# Fitting a nanobody to the helices of a PIN domain

Leucines and isoleucines sit beside charged side chains on the helical face of this bacterial PIN domain protein. A binder has to cover the oily parts without cutting the charges off from water, unless it can offer them a partner. Here a 116-residue nanobody meets that problem through rounds of mutation, each compared with the best design so far, called the reference. All structures and binding effects are computed, so however reasonable they look, they remain predictions.

Target sequence: MKILVDANIALDVLLQRQSFYVSATKVLGLSKGGIELFISASTITDIYYIVRRGLKSKETAIALLKNLLTSVDIAAVTGSEIRQAIDLEWSDFEDAVQYATGENIAVDYIVTRNTSDYTSAALPVVTPDELLGIIISNA

Starting nanobody: EVQLVESGGGLVQAGGSLRLFCAASGFAIRDYVIAWLRQAPGKRREWVALINEEGNISYADSVKDRFTISRDNAKNTVSLQMNSLKPEDTAIYFCARGEAPYSALWGQGTQVTVSS

Predicted starting complex, target first:
């Protein structure tokens, strides 16, 4: 099973965001059960910026990214994903880039807190708790 | 002894209602994700509803607005109120405690049969 992880899921863990931390930590913990987790390359740069700003330390931000990358792999974002995202004409271009990235590496799910931001397609978009429900159903 | 025991299943006519209960022993249900799942004949098991440690609730699209999950921490139970039942809701219903990284503790299940 391959899962593309939205930036906010990673940030919920790295910044210990209340109300979201527990579910996000369970999502990242799925890597220990043999589930392949991915974060897009463009999302990695966004995570660095937000964490560095929030914790006011580039050294801490880099250390947290190194630790995150023990649980997730980086999905490439190339000109191909960008051209696909342009052709989708979604209102949120960054969401279209994430969707195209997920399709090109054949993920089974995109996990995000804001599923309403994605248009319907063959690629399912789920919340952390919905993903955990699916994982429980397969256990 | 950690276990989950489902009850409240039975035969009901389409359009009717049924309430399922899940009793936990050996742990506090408030500390875990508790899910209701179902398995129809010849189908894969699917999740239906869940409630997390914070009390946040999620439903599968197929049951939204018809089913309601609730938790009673004092009785250490989770329930599933099922309204406007359809023949396609016919299944064995399971209660599960989600466990990281990729496992669950299961109850034995309770049969729900919806006749047309």
């Amino acid at each position: 099973m391959k899962i593309l992880v939205d930036a906010n899921i990673a940030l919920d863990v790295l910044l210990q965001r209340q109300s979201f931390y527990v579910s996000a930590t369970k999502v990242l913990g799925l890597s220990k059960g043999g589930i392949e987790l991915f974060i897009s390359a463009s999302t990695i740069t966004d995570i660095y910026y937000i964490v560095r700003r929030g914790l006011k330390s580039k050294e801490t931000a880099i250390a947290l990214l190194k630790n995150l990358l023990t649980s997730v792999d980086i999905a490439a974002v190339t000109g191909s994903e960008i051209r696909q995202a342009i052709d989708l004409e979604w209102s949120d271009f960054e969401d279209a880039v994430q969707y195209a990235t997920g399709e090109n590496i054949a993920v089974d799910y995109i996990v995000t807190r804001n599923t309403s931001d994605y248009t319907s397609a063959a690629l399912p978009v789920v919340t952390p708790d919905e993903l955990l429900g699916i994982i429980i159903s397969n256990a | 002894e950690v276990q989950l025991v489902e009850s409240g299943g039975g035969l009901v006519q389409a359009g009717g209602s049924l309430r399922l209960f899940c009793a936990a022993s050996g742990f506090a249900i408030r500390d875990y994700v508790i899910a209701w799942l179902r398995q129809a004949p010849g189908k894969r098991r699917e999740w239906v509803a869940l409630i997390n440690e914070e009390g946040n609730i999620s439903y599968a699209d197929s049951v939204k607005d018809r089913f309601t999950i609730s938790r009673d921490n004092a009785k250490n139970t989770v329930s599933l109120q099922m309204n406007s039942l359809k023949p396609e809701d016919t299944a064995i219903y399971f209660c599960a405690r989600g466990e990281a990284p990729y496992s669950a503790l299961w109850g034995q299940g309770t049969q729900v049969t919806v006749s047309s």

Positions are numbered sequentially along each chain, not by an antibody scheme. At the start, the nanobody's framework residues L37, W47 and W106 lie against the target's C-terminal helix. In CDR2, N52 hydrogen bonds to target D129, and E53 forms a salt bridge with target K26.

## Round 1: P to N at position 101

Changing P to N at position 101, in CDR3, leaves predicted binding about the same. Proline rests against target K32, while asparagine finds no lasting partner. Elsewhere, the nanobody's S58 gains a hydrogen bond to target D129. The starting design remains the reference.

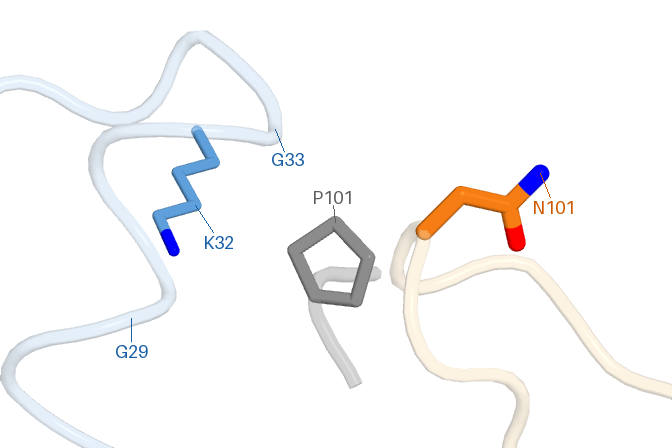
P to N at position 101 near target G29, K32 and G33, with the old side chain gray, the new one orange and target residues blue. Here and below, any dashes link polar atoms that lie close in one sampled model; the description keeps to bonds found in a majority of the models.

## Round 2: Y to R at position 102

With Y to R at position 102, also in CDR3, the nanobody is predicted to bind much more tightly. Tyrosine simply leans on target G33. Arginine keeps that contact, reaches target I35 and hydrogen bonds to the G33 backbone. Glycine leaves its backbone exposed, which may suit a flexible polar side chain better than a stiff ring. This becomes the reference.

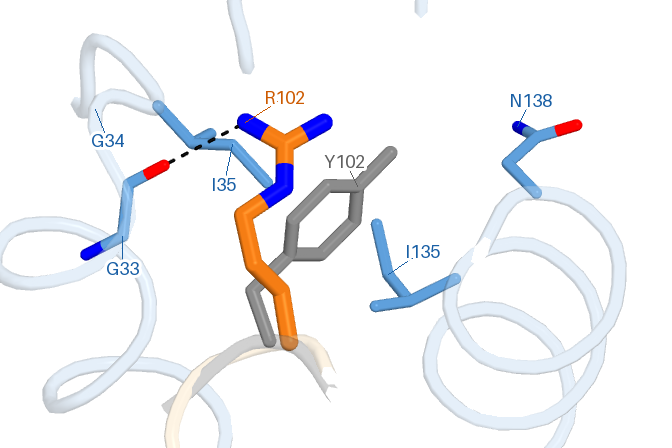
Y to R at position 102, with target G33, G34, I35, I135 and N138.

## Round 3: G to Y at position 98

G to Y at position 98 gives a design predicted to bind more tightly. This CDR3 glycine only grazes target I136, whereas tyrosine lies against K26, L132 and I136. The ring probably fills empty space over the hydrophobic patch. Nearby, the nanobody's P101 shifts from target K32 to L30, and its L50 reaches target L132. Y98 is carried forward.

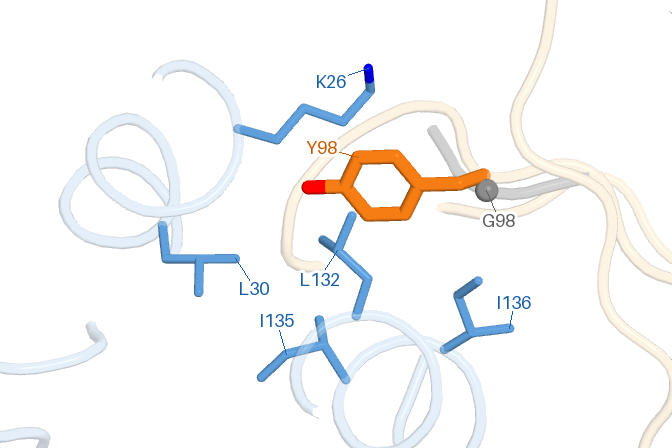
G to Y at position 98, with target K26, L30, L132, I135 and I136.

## Round 4: L to K at position 50, A to K at position 104

Together, L to K at position 50 and A to K at position 104 are predicted to make the nanobody bind far more weakly, with no reliable docking arrangement. In the reference, L50 in CDR2 covers target D129 and L132, and A104 in CDR3 skims I136 and A139. Burying a charge at either spot could be costly, but the pair cannot show which matters. Both are dropped.

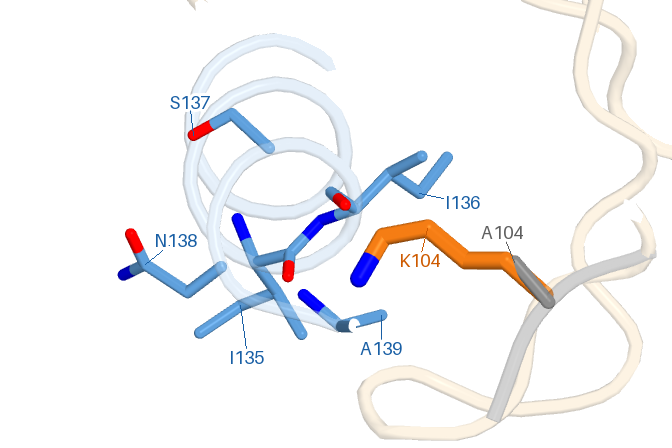
A to K at position 104, laid onto the reference pose, with target I135, I136, S137, N138 and A139.

## Round 5: S to L at position 58

S to L at position 58, in CDR2, yields a variant predicted to bind much more weakly. Serine sits lightly beside target T127, D129 and E130. Leucine presses on both acids, plausibly screening them from water without supplying a hydrogen bond. Other contacts rearrange, and the nanobody's W47 loses target I134. Serine stays.

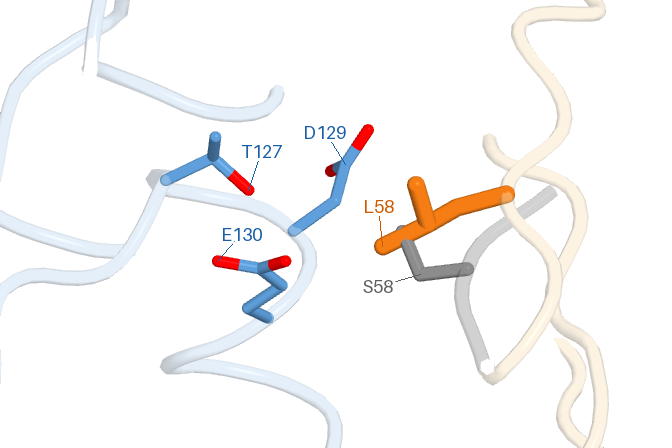
S to L at position 58, with target T127, D129 and E130.

## Round 6: A to V at position 104

Predicted binding hardly moves with A to V at position 104. Valine turns a glancing contact with target A139 into a firmer one, but the nanobody's N52 loses its hydrogen bond to target D129, and its L50 leaves L132. These effects may cancel. The reference is unchanged.

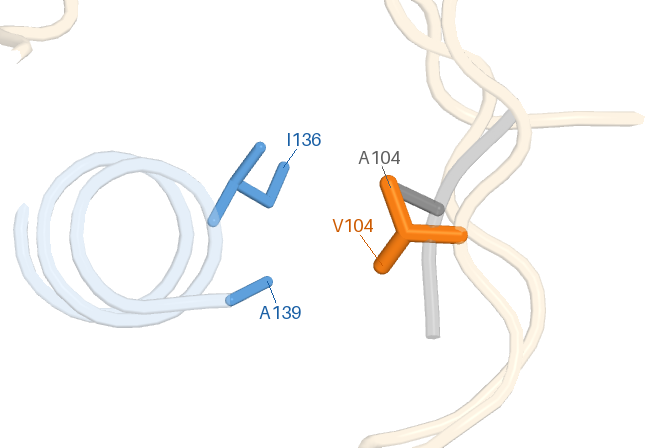
A to V at position 104, with target I136 and A139.

## Round 7: N to S at position 52, E to R at position 53

A nanobody carrying N to S at position 52 and E to R at position 53 is predicted to bind far more weakly, and its placement becomes uncertain. The original residues pair with target D129 and K26, respectively. Serine may be too short for the first link, and arginine reverses the charge needed for the second. Neither is kept.

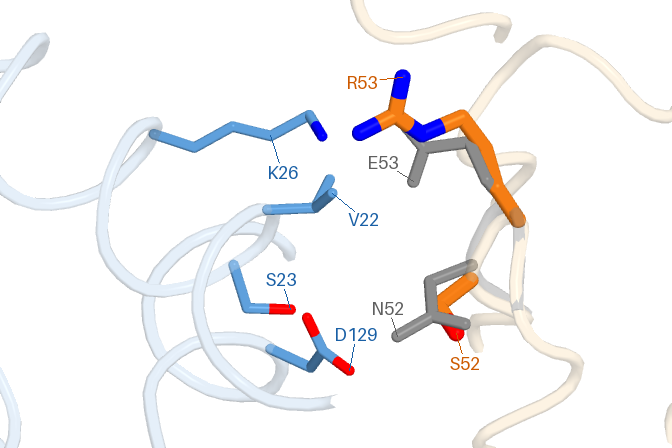
N to S at position 52 and E to R at position 53, laid onto the reference pose, with target V22, S23, K26 and D129.

## Round 8: V to Q at position 33, E to H at position 54

Combining V to Q at position 33 with E to H at position 54 gives a design expected to bind more weakly. In CDR1, valine's nonpolar contact with target K26 gives way to a glutamine that hydrogen bonds to K26 and touches L132. In CDR2, histidine settles against target V22, which glutamate only brushes. These added contacts do not explain the decline, and both mutations are discarded.

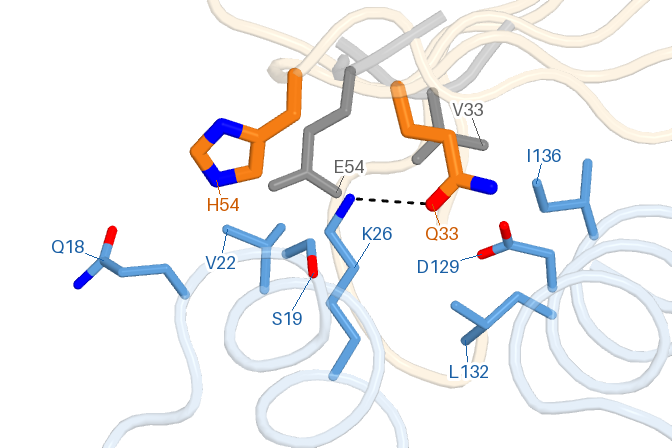
V to Q at position 33 and E to H at position 54, with target residues including S19, V22, K26 and L132.

## Round 9: E to R at position 53

On its own, E to R at position 53 is predicted to make the nanobody bind much more weakly, again without a dependable pose. The salt bridge to target K26 cannot form, and two positive groups would face each other. This mutation is enough to account for round 7, leaving the effect of serine at 52 unknown. Glutamate stays.

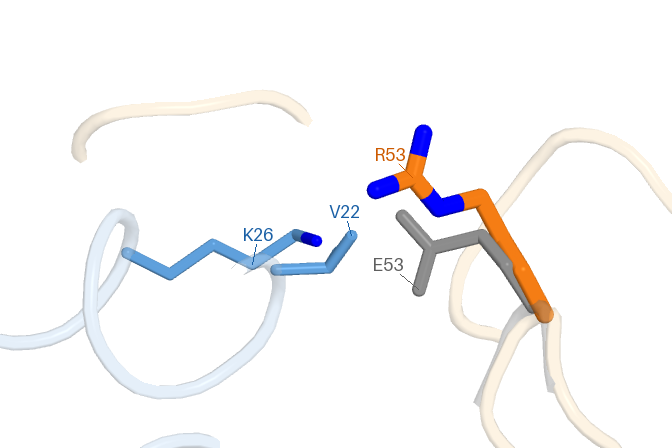
E to R at position 53, laid onto the reference pose, with target V22 and K26.

## Round 10: V to F at position 33, N to T at position 56

After V to F at position 33 and N to T at position 56, the design is predicted to bind more tightly. Where valine touches target K26, phenylalanine spreads across D129, L132 and I136, and the nanobody's L50 moves from L132 to G133. Position 56, in CDR2, scarcely reaches target D129 with either residue. Better hydrophobic coverage is a plausible cause, though neither mutation is tested alone. Both enter the reference.

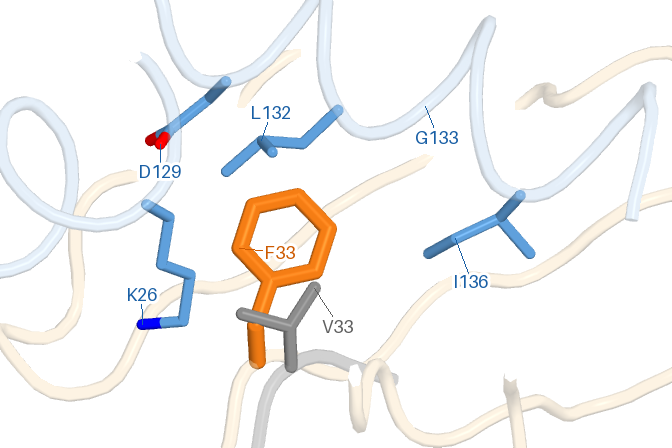
V to F at position 33, with target K26, D129, L132, G133 and I136.

## Round 11: S to D at position 58, Y to R at position 98

Pairing S to D at position 58 with Y to R at position 98 produces a variant predicted to bind far more weakly. Aspartate brings a negative charge close to target E130, which serine hardly touches. Arginine keeps tyrosine's contacts with target K26 and I136 but loses L132. Repulsion and poorer packing could both contribute. The reference stands.

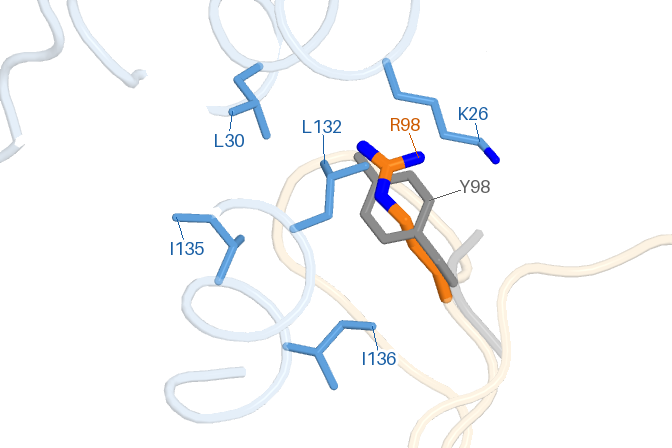
Y to R at position 98, with target K26, L30, L132, I135 and I136.

## Round 12: T to H at position 56

T to H at position 56 makes little difference to predicted binding. Threonine is only just within reach of target D129, while histidine rests on S19 in a target loop. The position appears peripheral, and threonine is retained.

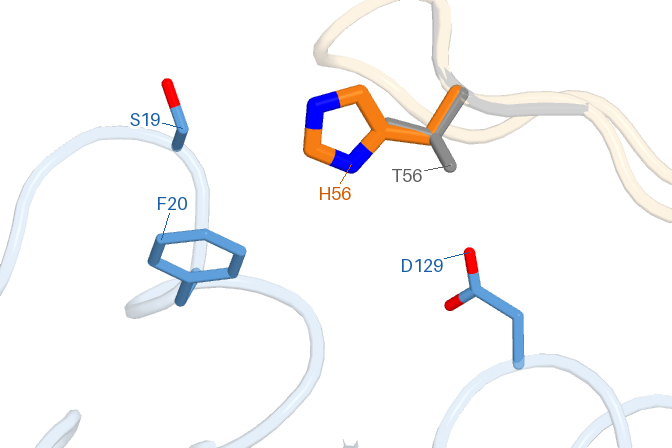
T to H at position 56, with target S19, F20 and D129.

## Round 13: F to R at position 33

With F to R at position 33, the nanobody is expected to bind much more weakly and has no convincing placement. Phenylalanine covers target D129, L132 and I136. Arginine might pair with the aspartate, but it would also put a charge over hydrophobic residues and near target K26. F33 stays.

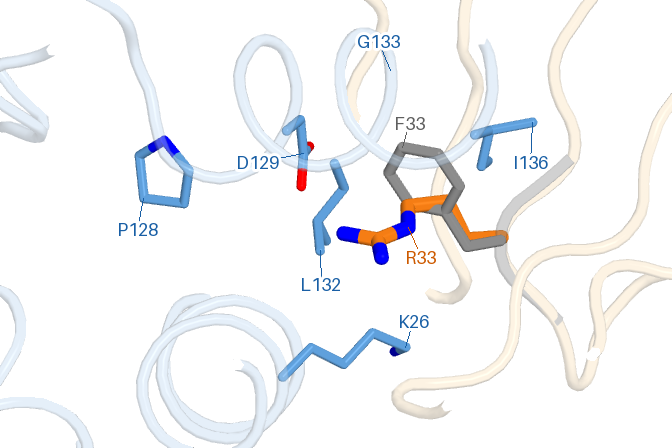
F to R at position 33, laid onto the reference pose, with target K26, P128, D129, L132, G133 and I136.

## Round 14: R to T at position 102

The prediction is essentially unchanged by R to T at position 102. Threonine gives up the hydrogen bond to target G33 but nestles against G33, I35 and I135. Neither that bond nor a positive charge seems essential, so round 2 may owe much to removing tyrosine. The reference keeps arginine.

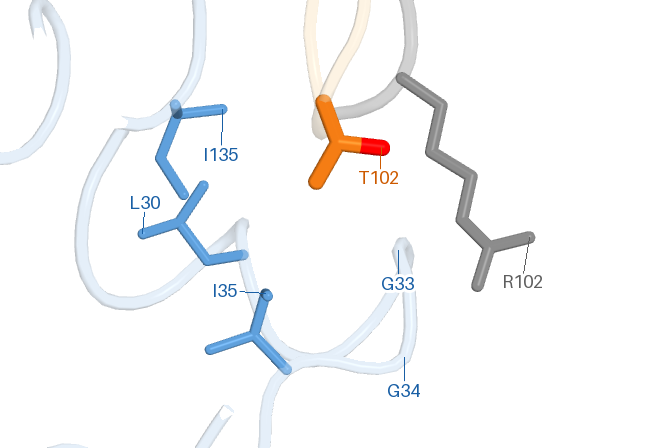
R to T at position 102, with target L30, G33, G34, I35 and I135.

## Round 15: E to L at position 53

For E to L at position 53, the design is predicted to bind more weakly. Leucine preserves the contact with target V22 but loses the salt bridge to K26. The milder penalty than arginine's suggests that removing the attraction costs less than reversing it. E53 is retained.

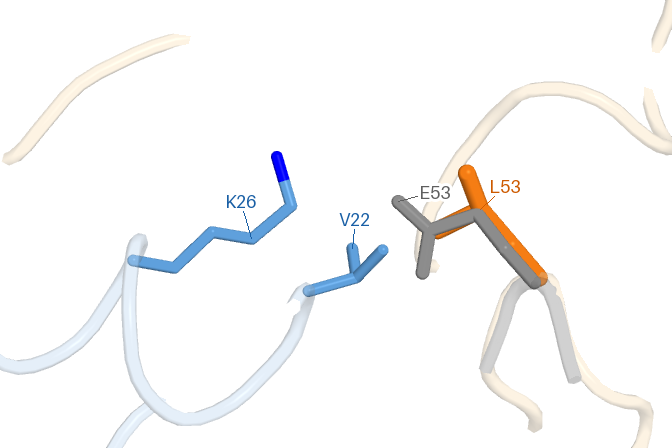
E to L at position 53, with target V22 and K26.

## Round 16: L to R at position 50

L to R at position 50 leaves a nanobody predicted to bind far more weakly, with no trustworthy pose. Leucine fits against target D129 and G133. Despite the nearby acid, a long charged side chain probably lacks room here, which also fits the lysine in round 4. The mutation is dropped.

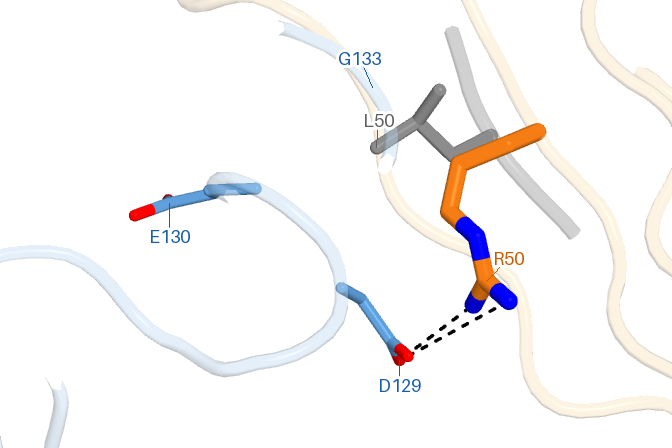
L to R at position 50, laid onto the reference pose, with target D129, E130 and G133.

## What this target wants

The best design comes from round 10 and carries F33, T56, Y98 and R102. It is predicted to bind much more tightly than the start, with a confidently modelled interface.

Final nanobody: EVQLVESGGGLVQAGGSLRLFCAASGFAIRDYFIAWLRQAPGKRREWVALINEEGTISYADSVKDRFTISRDNAKNTVSLQMNSLKPEDTAIYFCARYEAPRSALWGQGTQVTVSS

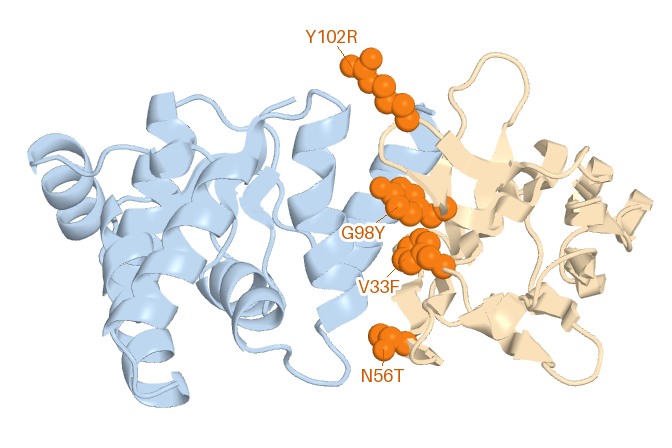
The final complex, with the target pale blue, the nanobody pale orange and side chains that differ from the start as orange spheres.

The predictions favor aromatic rings at nanobody positions 33 and 98, covering target L132 and I136. Framework residues L37, W47 and W106 extend that coverage, though none is varied here. They also favor leucine at 50 and an acid at 53 facing target K26, with N52 hydrogen bonding to target S23 and D129.

At the edges, nanobody position 102 does better with arginine or threonine than with tyrosine, while 56, 101 and 104 tolerate some change. Position 58 fares best as a small, neutral serine beside the target's acids. The predictions argue against leucine at 58 and positive charge at 33, 50 or 53. Less certainly, because they are tested only together, they also disfavor aspartate at 58 and arginine at 98.